# A two-helix minibinder against the chaperone IbpA

A methionine sat at the heart of the site, partway along a target helix and surrounded by other hydrophobic side chains. The target was IbpA, an HSP20-family molecular chaperone from Thermoactinomycetaceae, and the binder was a 91-residue miniprotein. All structures and outcomes here came from computational prediction, and no affinity was measured.

Target sequence: MLRPWLAKGPEDWVGEIFLQMQRLSQELEQNRIHGDFYQKDGMLIVMIEIPGLRERHEIDVRVEGQILIVRGTTGSTDSVEESAFVYEMLLPGKVEVSRMETHADPTDRMLTIRLPLM

Starting binder: VRVRRARDRREDRARSAAAREMRRLKEELRALAEYILRLIRAALAEIRRAPGEEREEKRREAKRIVDRKMERFRRLYRELWNLIDSLERAQ

Co-folded model of the target and the binder:
Amino acid sequence: MLRPWLAKGPEDWVGEIFLQMQRLSQELEQNRIHGDFYQKDGMLIVMIEIPGLRERHEIDVRVEGQILIVRGTTGSTDSVEESAFVYEMLLPGKVEVSRMETHADPTDRMLTIRLPLM
Amino acid sequence: VRVRRARDRREDRARSAAAREMRRLKEELRALAEYILRLIRAALAEIRRAPGEEREEKRREAKRIVDRKMERFRRLYRELWNLIDSLERAQ
Repeated sequence: MLRPWLAKGPEDWVGEIFLQMQRLSQELEQNRIHGDFYQKDGMLIVMIEIPGLRERHEIDVRVEGQILIVRGTTGSTDSVEESAFVYEMLLPGKVEVSRMETHADPTDRMLTIRLPLM
Repeated sequence: VRVRRARDRREDRARSAAAREMRRLKEELRALAEYILRLIRAALAEIRRAPGEEREEKRREAKRIVDRKMERFRRLYRELWNLIDSLERAQ
């Protein structure tokens, strides 16, 4: 008999409700960063739209305690004004951080993060 | 017939306590999420009602409060995962 507390990971609702809270809280921000994720073939795919992202910007992606943390700077095309941002997401399961792949597409202002699930 | 040792019963009680703690953390996470959602909706309504001169300050204040609650939510989430990890290692 399987015991419920031995199941891996919290239920999916925790990650989903945190995303709902983040989406609603973005109405308190001037910079709206939108993130979503899905799972396919044992991979966690995270897609983050970052307004004002340009090729010159550097983005730091790390995982701390089952939380994906994305930090960086962003700005507008016609302004020298830049601002720091932090985007955080609860991971729905354990990931193999050493095999993380990232891809930034400044044209679509999209950051894609791929993490193998363990 | 095998005689169960005190250590075996101690391990059974620890697993039961861990299961109760996991349920408690999940319930607390759900309650906190519901509270945070109500908090944000109330803050947005207050901001919309405020005179324009006051809206930016009200938004910043609401943001500070919401950020603290979201940080508490993240801390509880980390605690839940720490408990899950410790149970997996005890197997």

That methionine was the target's M21. The binder's first helix ran along the target helix from W13 to L28, while its second also reached the target's I67, E88, L90 and nearby loops. Each mutant was made from the running best and compared with it, and every substitution was in the binder.

## Along the target helix

The first mutant carried I40→Q, replacing an isoleucine that rested against the target's L24 and S25. It was strongly favored by the calculation and became the running best. The glutamine kept contact with L24 while hydrogen bonding to the S25 side chain and the M21 backbone, and the binder's R48 gained a salt bridge to the target's E27. An amide probably suited this spot because it could satisfy polar groups that isoleucine could only cover.

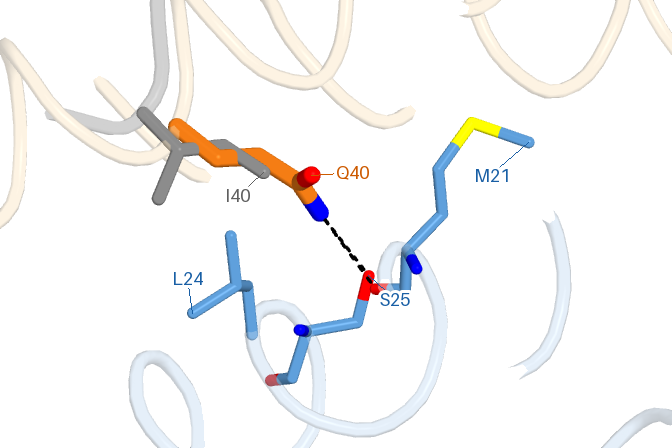
The I40→Q substitution beside the target's M21, L24 and S25, with the old side chain gray, the new one orange and target residues blue. Here and below, any dashes link polar atoms that lie close in one sampled model; some don't hold up in repeat predictions, and the text doesn't count them.

R30→G removed a side chain that lay against the target's W13. The change was computed to be unfavorable. Glycine hardly reached the tryptophan, and the binder's A33 lost contact with the target's I17. The likely costs were an uncovered aromatic ring and glycine's poor fit to a helix.

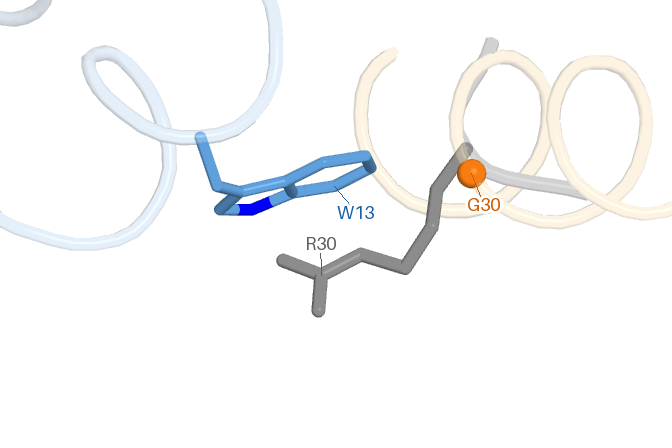
R30→G with the target's W13.

Q40→S shortened the glutamine that touched the target's L24 and hydrogen bonded to M21 and S25. The calculation strongly disfavored it. Serine retained only the L24 contact, suggesting that polarity was of little use without the length to reach those partners.

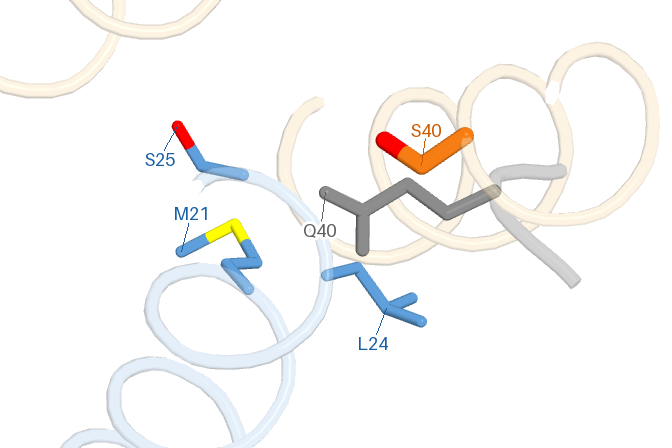
Q40→S with the target's M21, L24 and S25.

The next mutant paired L37→I with E88→D. The leucine had touched the target's I17, Q20 and M21, and the binder's glutamate had formed salt bridges with the target's R3 and K94. Together they were computed to be about neutral, so Q40 remained the only substitution kept. Isoleucine added the target's L24 to the same contacts as the binder's L44 lost it, and aspartate found no lasting partner. Either both changes were mild or they offset each other.

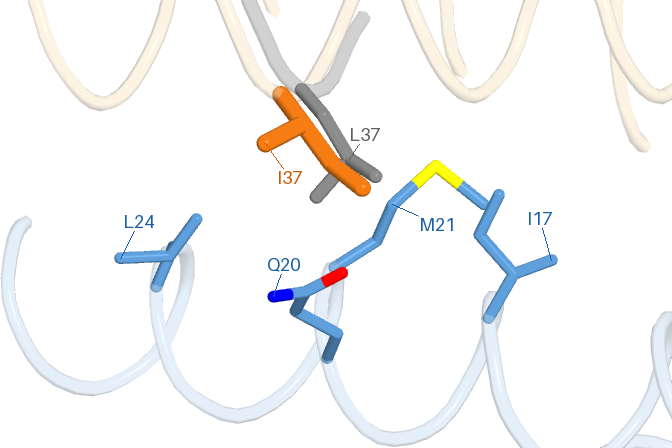
L37→I with the target's I17, Q20, M21 and L24.

## The patch around the target's F18

F73→V replaced a ring that nestled among the target's F18, M21 and L90. This was computed to be highly unfavorable. Valine only grazed F18 and L90, and although the binder's A33 and Y77 picked up F18, its M70 lost that contact. A small branched side chain apparently could not fill the hydrophobic space between the target's helix and strand.

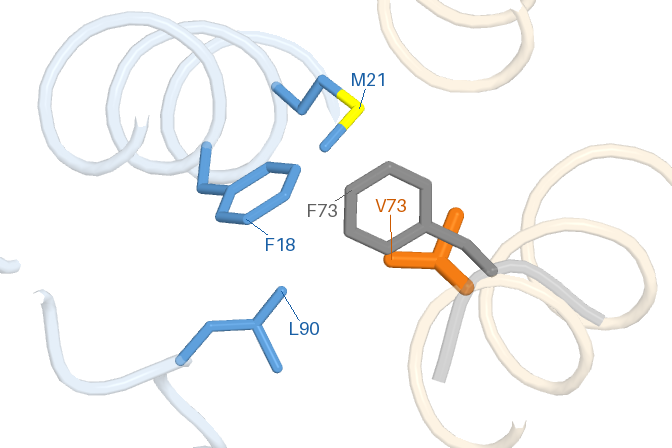
F73→V with the target's F18, M21 and L90.

Next door, R74→V exchanged an arginine that lay against the target's I67 and E88 and formed a salt bridge with the latter. It too was strongly disfavored by the calculation. Valine touched F18 but reached neither former partner. The position seemed to need a long, positively charged side chain that could cross the hydrophobic surface and meet the carboxylate.

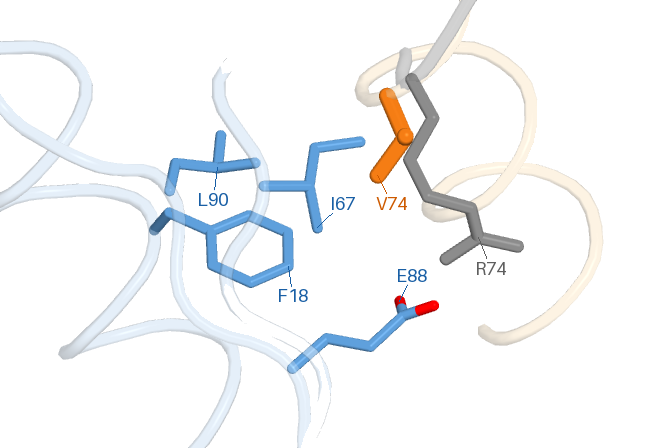
R74→V with the target's F18, I67, E88 and L90.

## The first binder helix and the ends of the site

R48→L replaced the arginine paired with the target's E27. The calculation was essentially indifferent, and the substitution was not kept. Leucine made no persistent contact with the target. Unlike the pairing at binder position 74, this peripheral salt bridge appeared dispensable, perhaps because water could readily satisfy the charge.

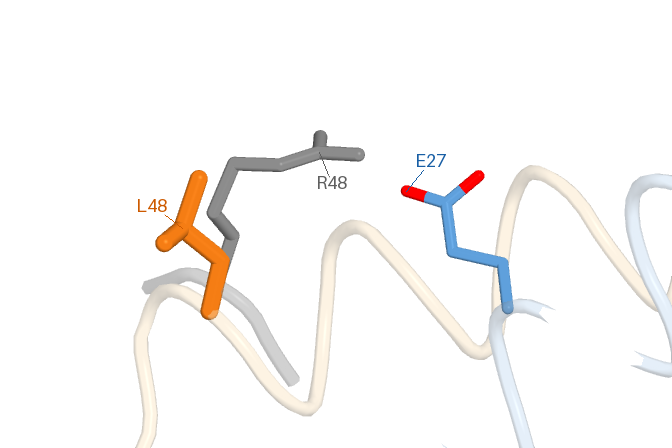
R48→L with the target's E27.

L37→M revisited the leucine facing the target's I17, Q20 and M21. The computed outcome was about even, leaving the running best in place. Methionine preserved those contacts and added the target's L24, which the binder's R41 also gained and L44 lost. This position seemed to accept hydrophobic side chains of similar size but different shape.

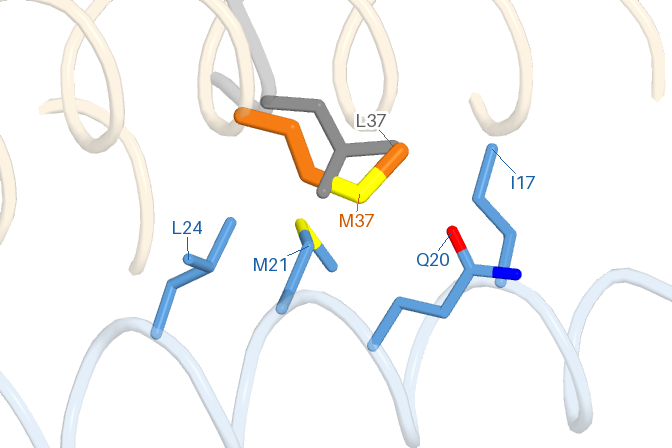
L37→M with the target's I17, Q20, M21 and L24.

One helical turn away, A33→N enlarged an alanine that sat against the target's I17 and M21. The calculation disfavored it heavily. No reliable binding arrangement emerged, so there were no new contacts to interpret. A plausible explanation was that the helices approached too closely here to accommodate a larger side chain, particularly a polar one.

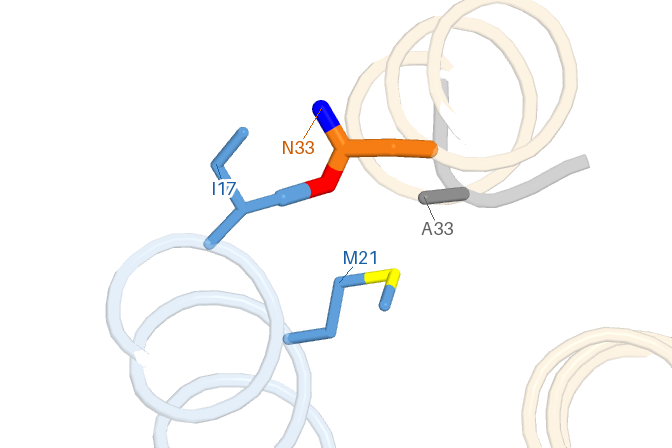
A33→N with the target's I17 and M21.

Q91→V altered the binder's C-terminal residue, which only brushed the target's M1. It was computed to be neither favorable nor unfavorable, and was left behind. Valine had no consistent partner, as might be expected at a loose chain end.

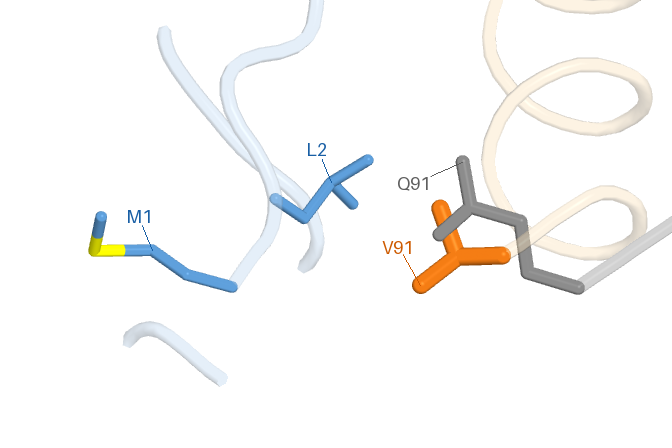
Q91→V with the target's M1 and L2.

L44→S replaced a leucine lodged against the target's L24, E27 and L28. The result was computed to be very unfavorable. The binder could no longer be placed on the target with confidence. Leucine had probably anchored this end of the helix by covering the target's leucines, which a small hydroxyl side chain could not do.

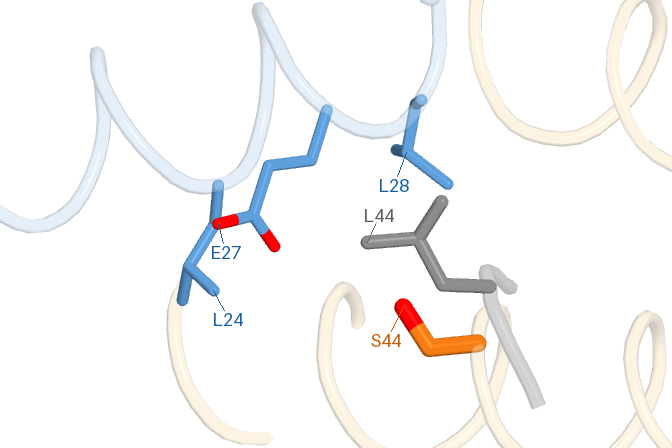
L44→S with the target's L24, E27 and L28.

E88→D was then tried alone, shortening the binder glutamate that paired with the target's R3 and K94. It made little difference to the calculation and was not adopted. Aspartate held neither salt bridge, so these links apparently contributed little. That also suggested the earlier pairing with L37→I had combined two mild changes.

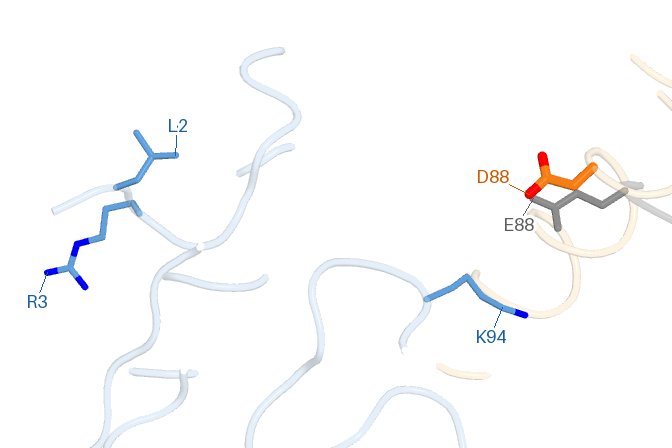
The binder's E88→D with the target's L2, R3 and K94.

Another mutant combined A33→I, at the alanine against the target's I17 and M21, with R78→S, at an arginine touching the target's G65. The pair was strongly disfavored by the calculation. It yielded no trustworthy model of the complex. Crowding at binder position 33 would fit both this result and the asparagine mutant, but R78→S was never tested alone and could have contributed.

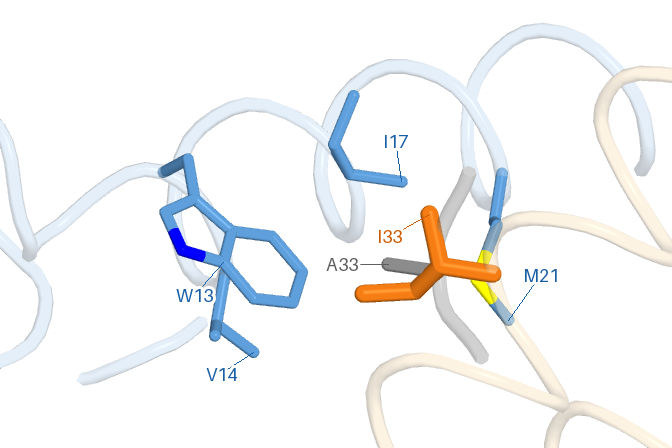
A33→I with the target's W13, V14, I17 and M21.

Q91→H returned to the terminal glutamine and its faint contact with the target's M1. The calculation showed no real preference, and glutamine stayed. Like valine, histidine formed no lasting contact, reinforcing the impression that this position mattered little.

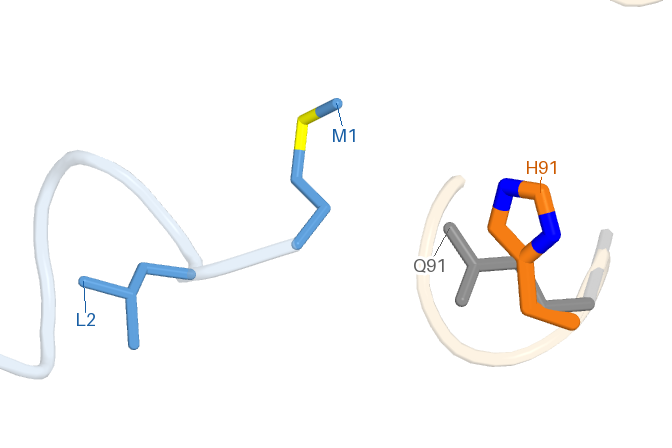
Q91→H with the target's M1 and L2.

## Facing the target's W13 to S25

A19→E, at an alanine with no regular target partner, came together with L37→I, at the leucine against the target's I17, Q20 and M21. The combination was computed to be roughly neutral and was not retained. The glutamate stayed out of contact, while isoleucine again took over the target's L24 from the binder's L44. Trading a contact between neighbors seemed to bring no net benefit.

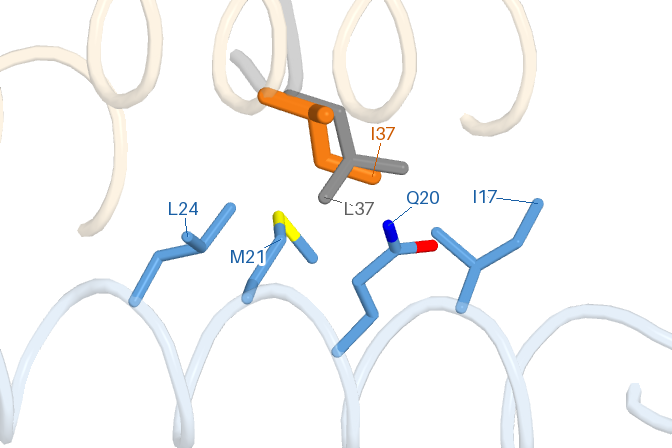
L37→I with the target's I17, Q20, M21 and L24.

R30→K exchanged the arginine lying against the target's W13 for the other long, basic residue. The computed result was essentially unchanged, so arginine remained. Lysine maintained the tryptophan contact. Set beside the glycine mutant, this suggested that a long side chain covering the ring mattered more than arginine's particular charged group.

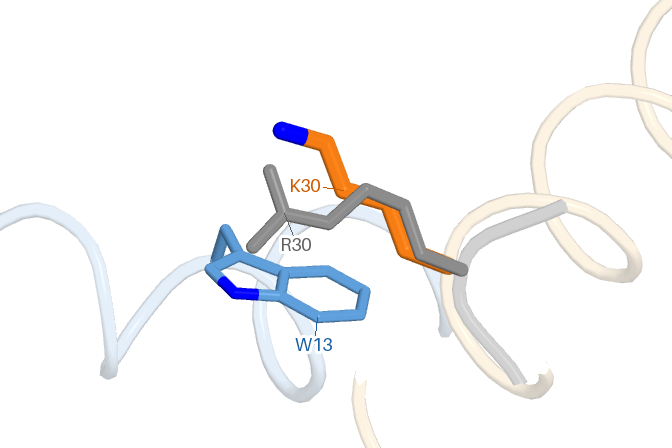
R30→K with the target's W13.

Q40→M replaced the glutamine that touched the target's L24 and hydrogen bonded to M21 and S25. It was disfavored by the calculation, though less severely than serine. Methionine touched all three residues but made neither hydrogen bond, and the binder's A33, K63 and M70 each lost a partner. With isoleucine, serine and methionine all behind glutamine, the position appeared to reward reach and hydrogen bonding together.

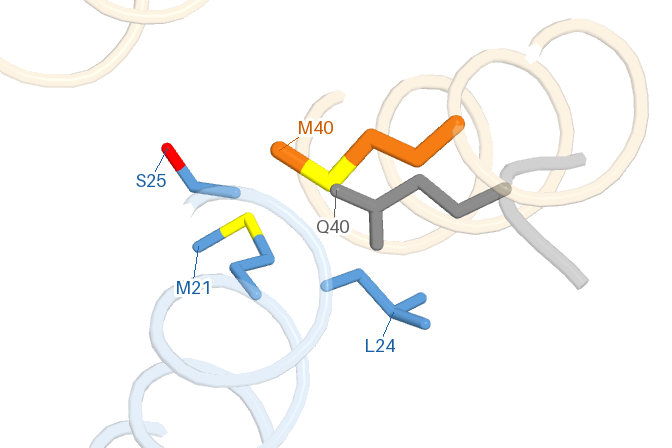
Q40→M with the target's M21, L24 and S25.

## The amino termini and the strand contacts

V1→S changed the binder's first residue, which had no stable contact with the target. This mutant was computed to be favorable and became the running best, carrying S1 and Q40. Serine made no contact either, although far along the chain the binder's L80 gained the target's P10, and W81 gained G9 and P10. The contacts did not explain how so remote a substitution helped.

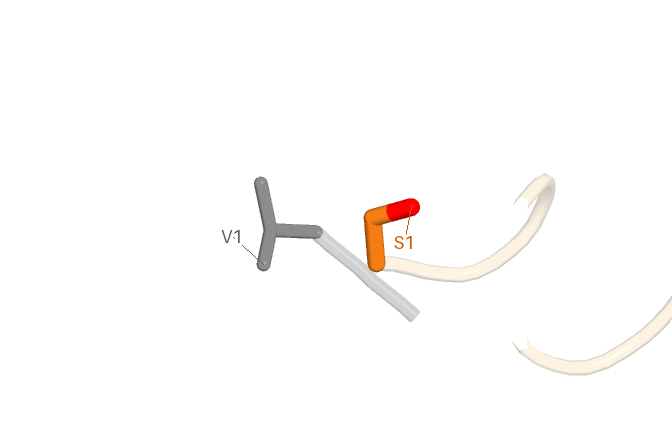
V1→S, with no target residue close enough to be drawn.

R15→D and R74→K were introduced together. In the running best, R15 had no steady partner, while R74 touched the target's I67 and formed a salt bridge with the target's E88. The pair was favored by the calculation, and both were kept. Aspartate formed a salt bridge with the target's R3 and touched W5, which the binder's A18, A19 and M22 now also met. Lysine preserved the arginine's contacts and added the target's F18, retaining the length and charge that valine had lacked. Reversing the charge at position 15 may have drawn in the target's amino terminus, but neither substitution was tested alone, so neither could take the credit.

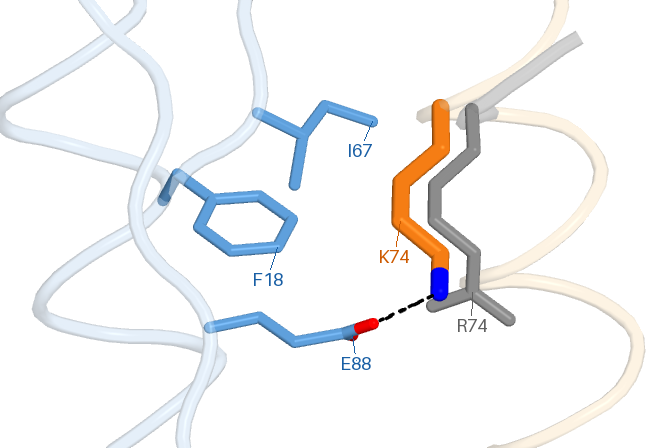
R74→K with the target's F18, I67 and E88.

## The interface as a whole

The best design overall carried V1→S, R15→D, I40→Q and R74→K. It was strongly favored over the starting binder by the calculation, and its interface was predicted with confidence.

Final binder: SRVRRARDRREDRADSAAAREMRRLKEELRALAEYILRLQRAALAEIRRAPGEEREEKRREAKRIVDRKMERFKRLYRELWNLIDSLERAQ

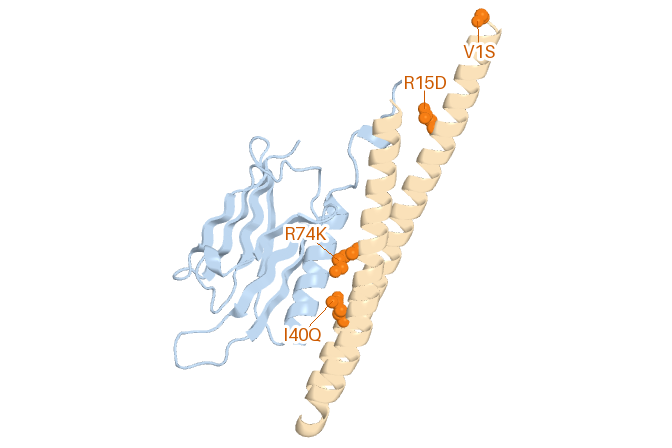
The final complex, with the target pale blue, the binder pale orange and side chains that differ from the start shown as orange spheres.

The predictions favored a closely fitted hydrophobic core around the target's I17, F18, M21, L24 and L28. On the binder, that meant a small alanine at 33, leucine or a similar hydrophobic residue at 37, leucine at 44 and a large ring at 73. They also favored polar groups with enough reach: glutamine at 40 for the target's S25 and M21 backbone, arginine or lysine at 74 for the target's E88, and either of those at 30 to cover the target's W13.

Aspartate at binder position 15, near the target's R3 and W5, was supported only as part of a pair. The binder's Y77 and W81 lay against the target's loops around P10 and Q66, but were never varied. Salt bridges from binder positions 48 and 88, and the identity of residue 91, counted for little. What the predictions argued against was enlarging position 33, shrinking 30, 44, 73 or 74, and giving up the hydrogen bonds at 40.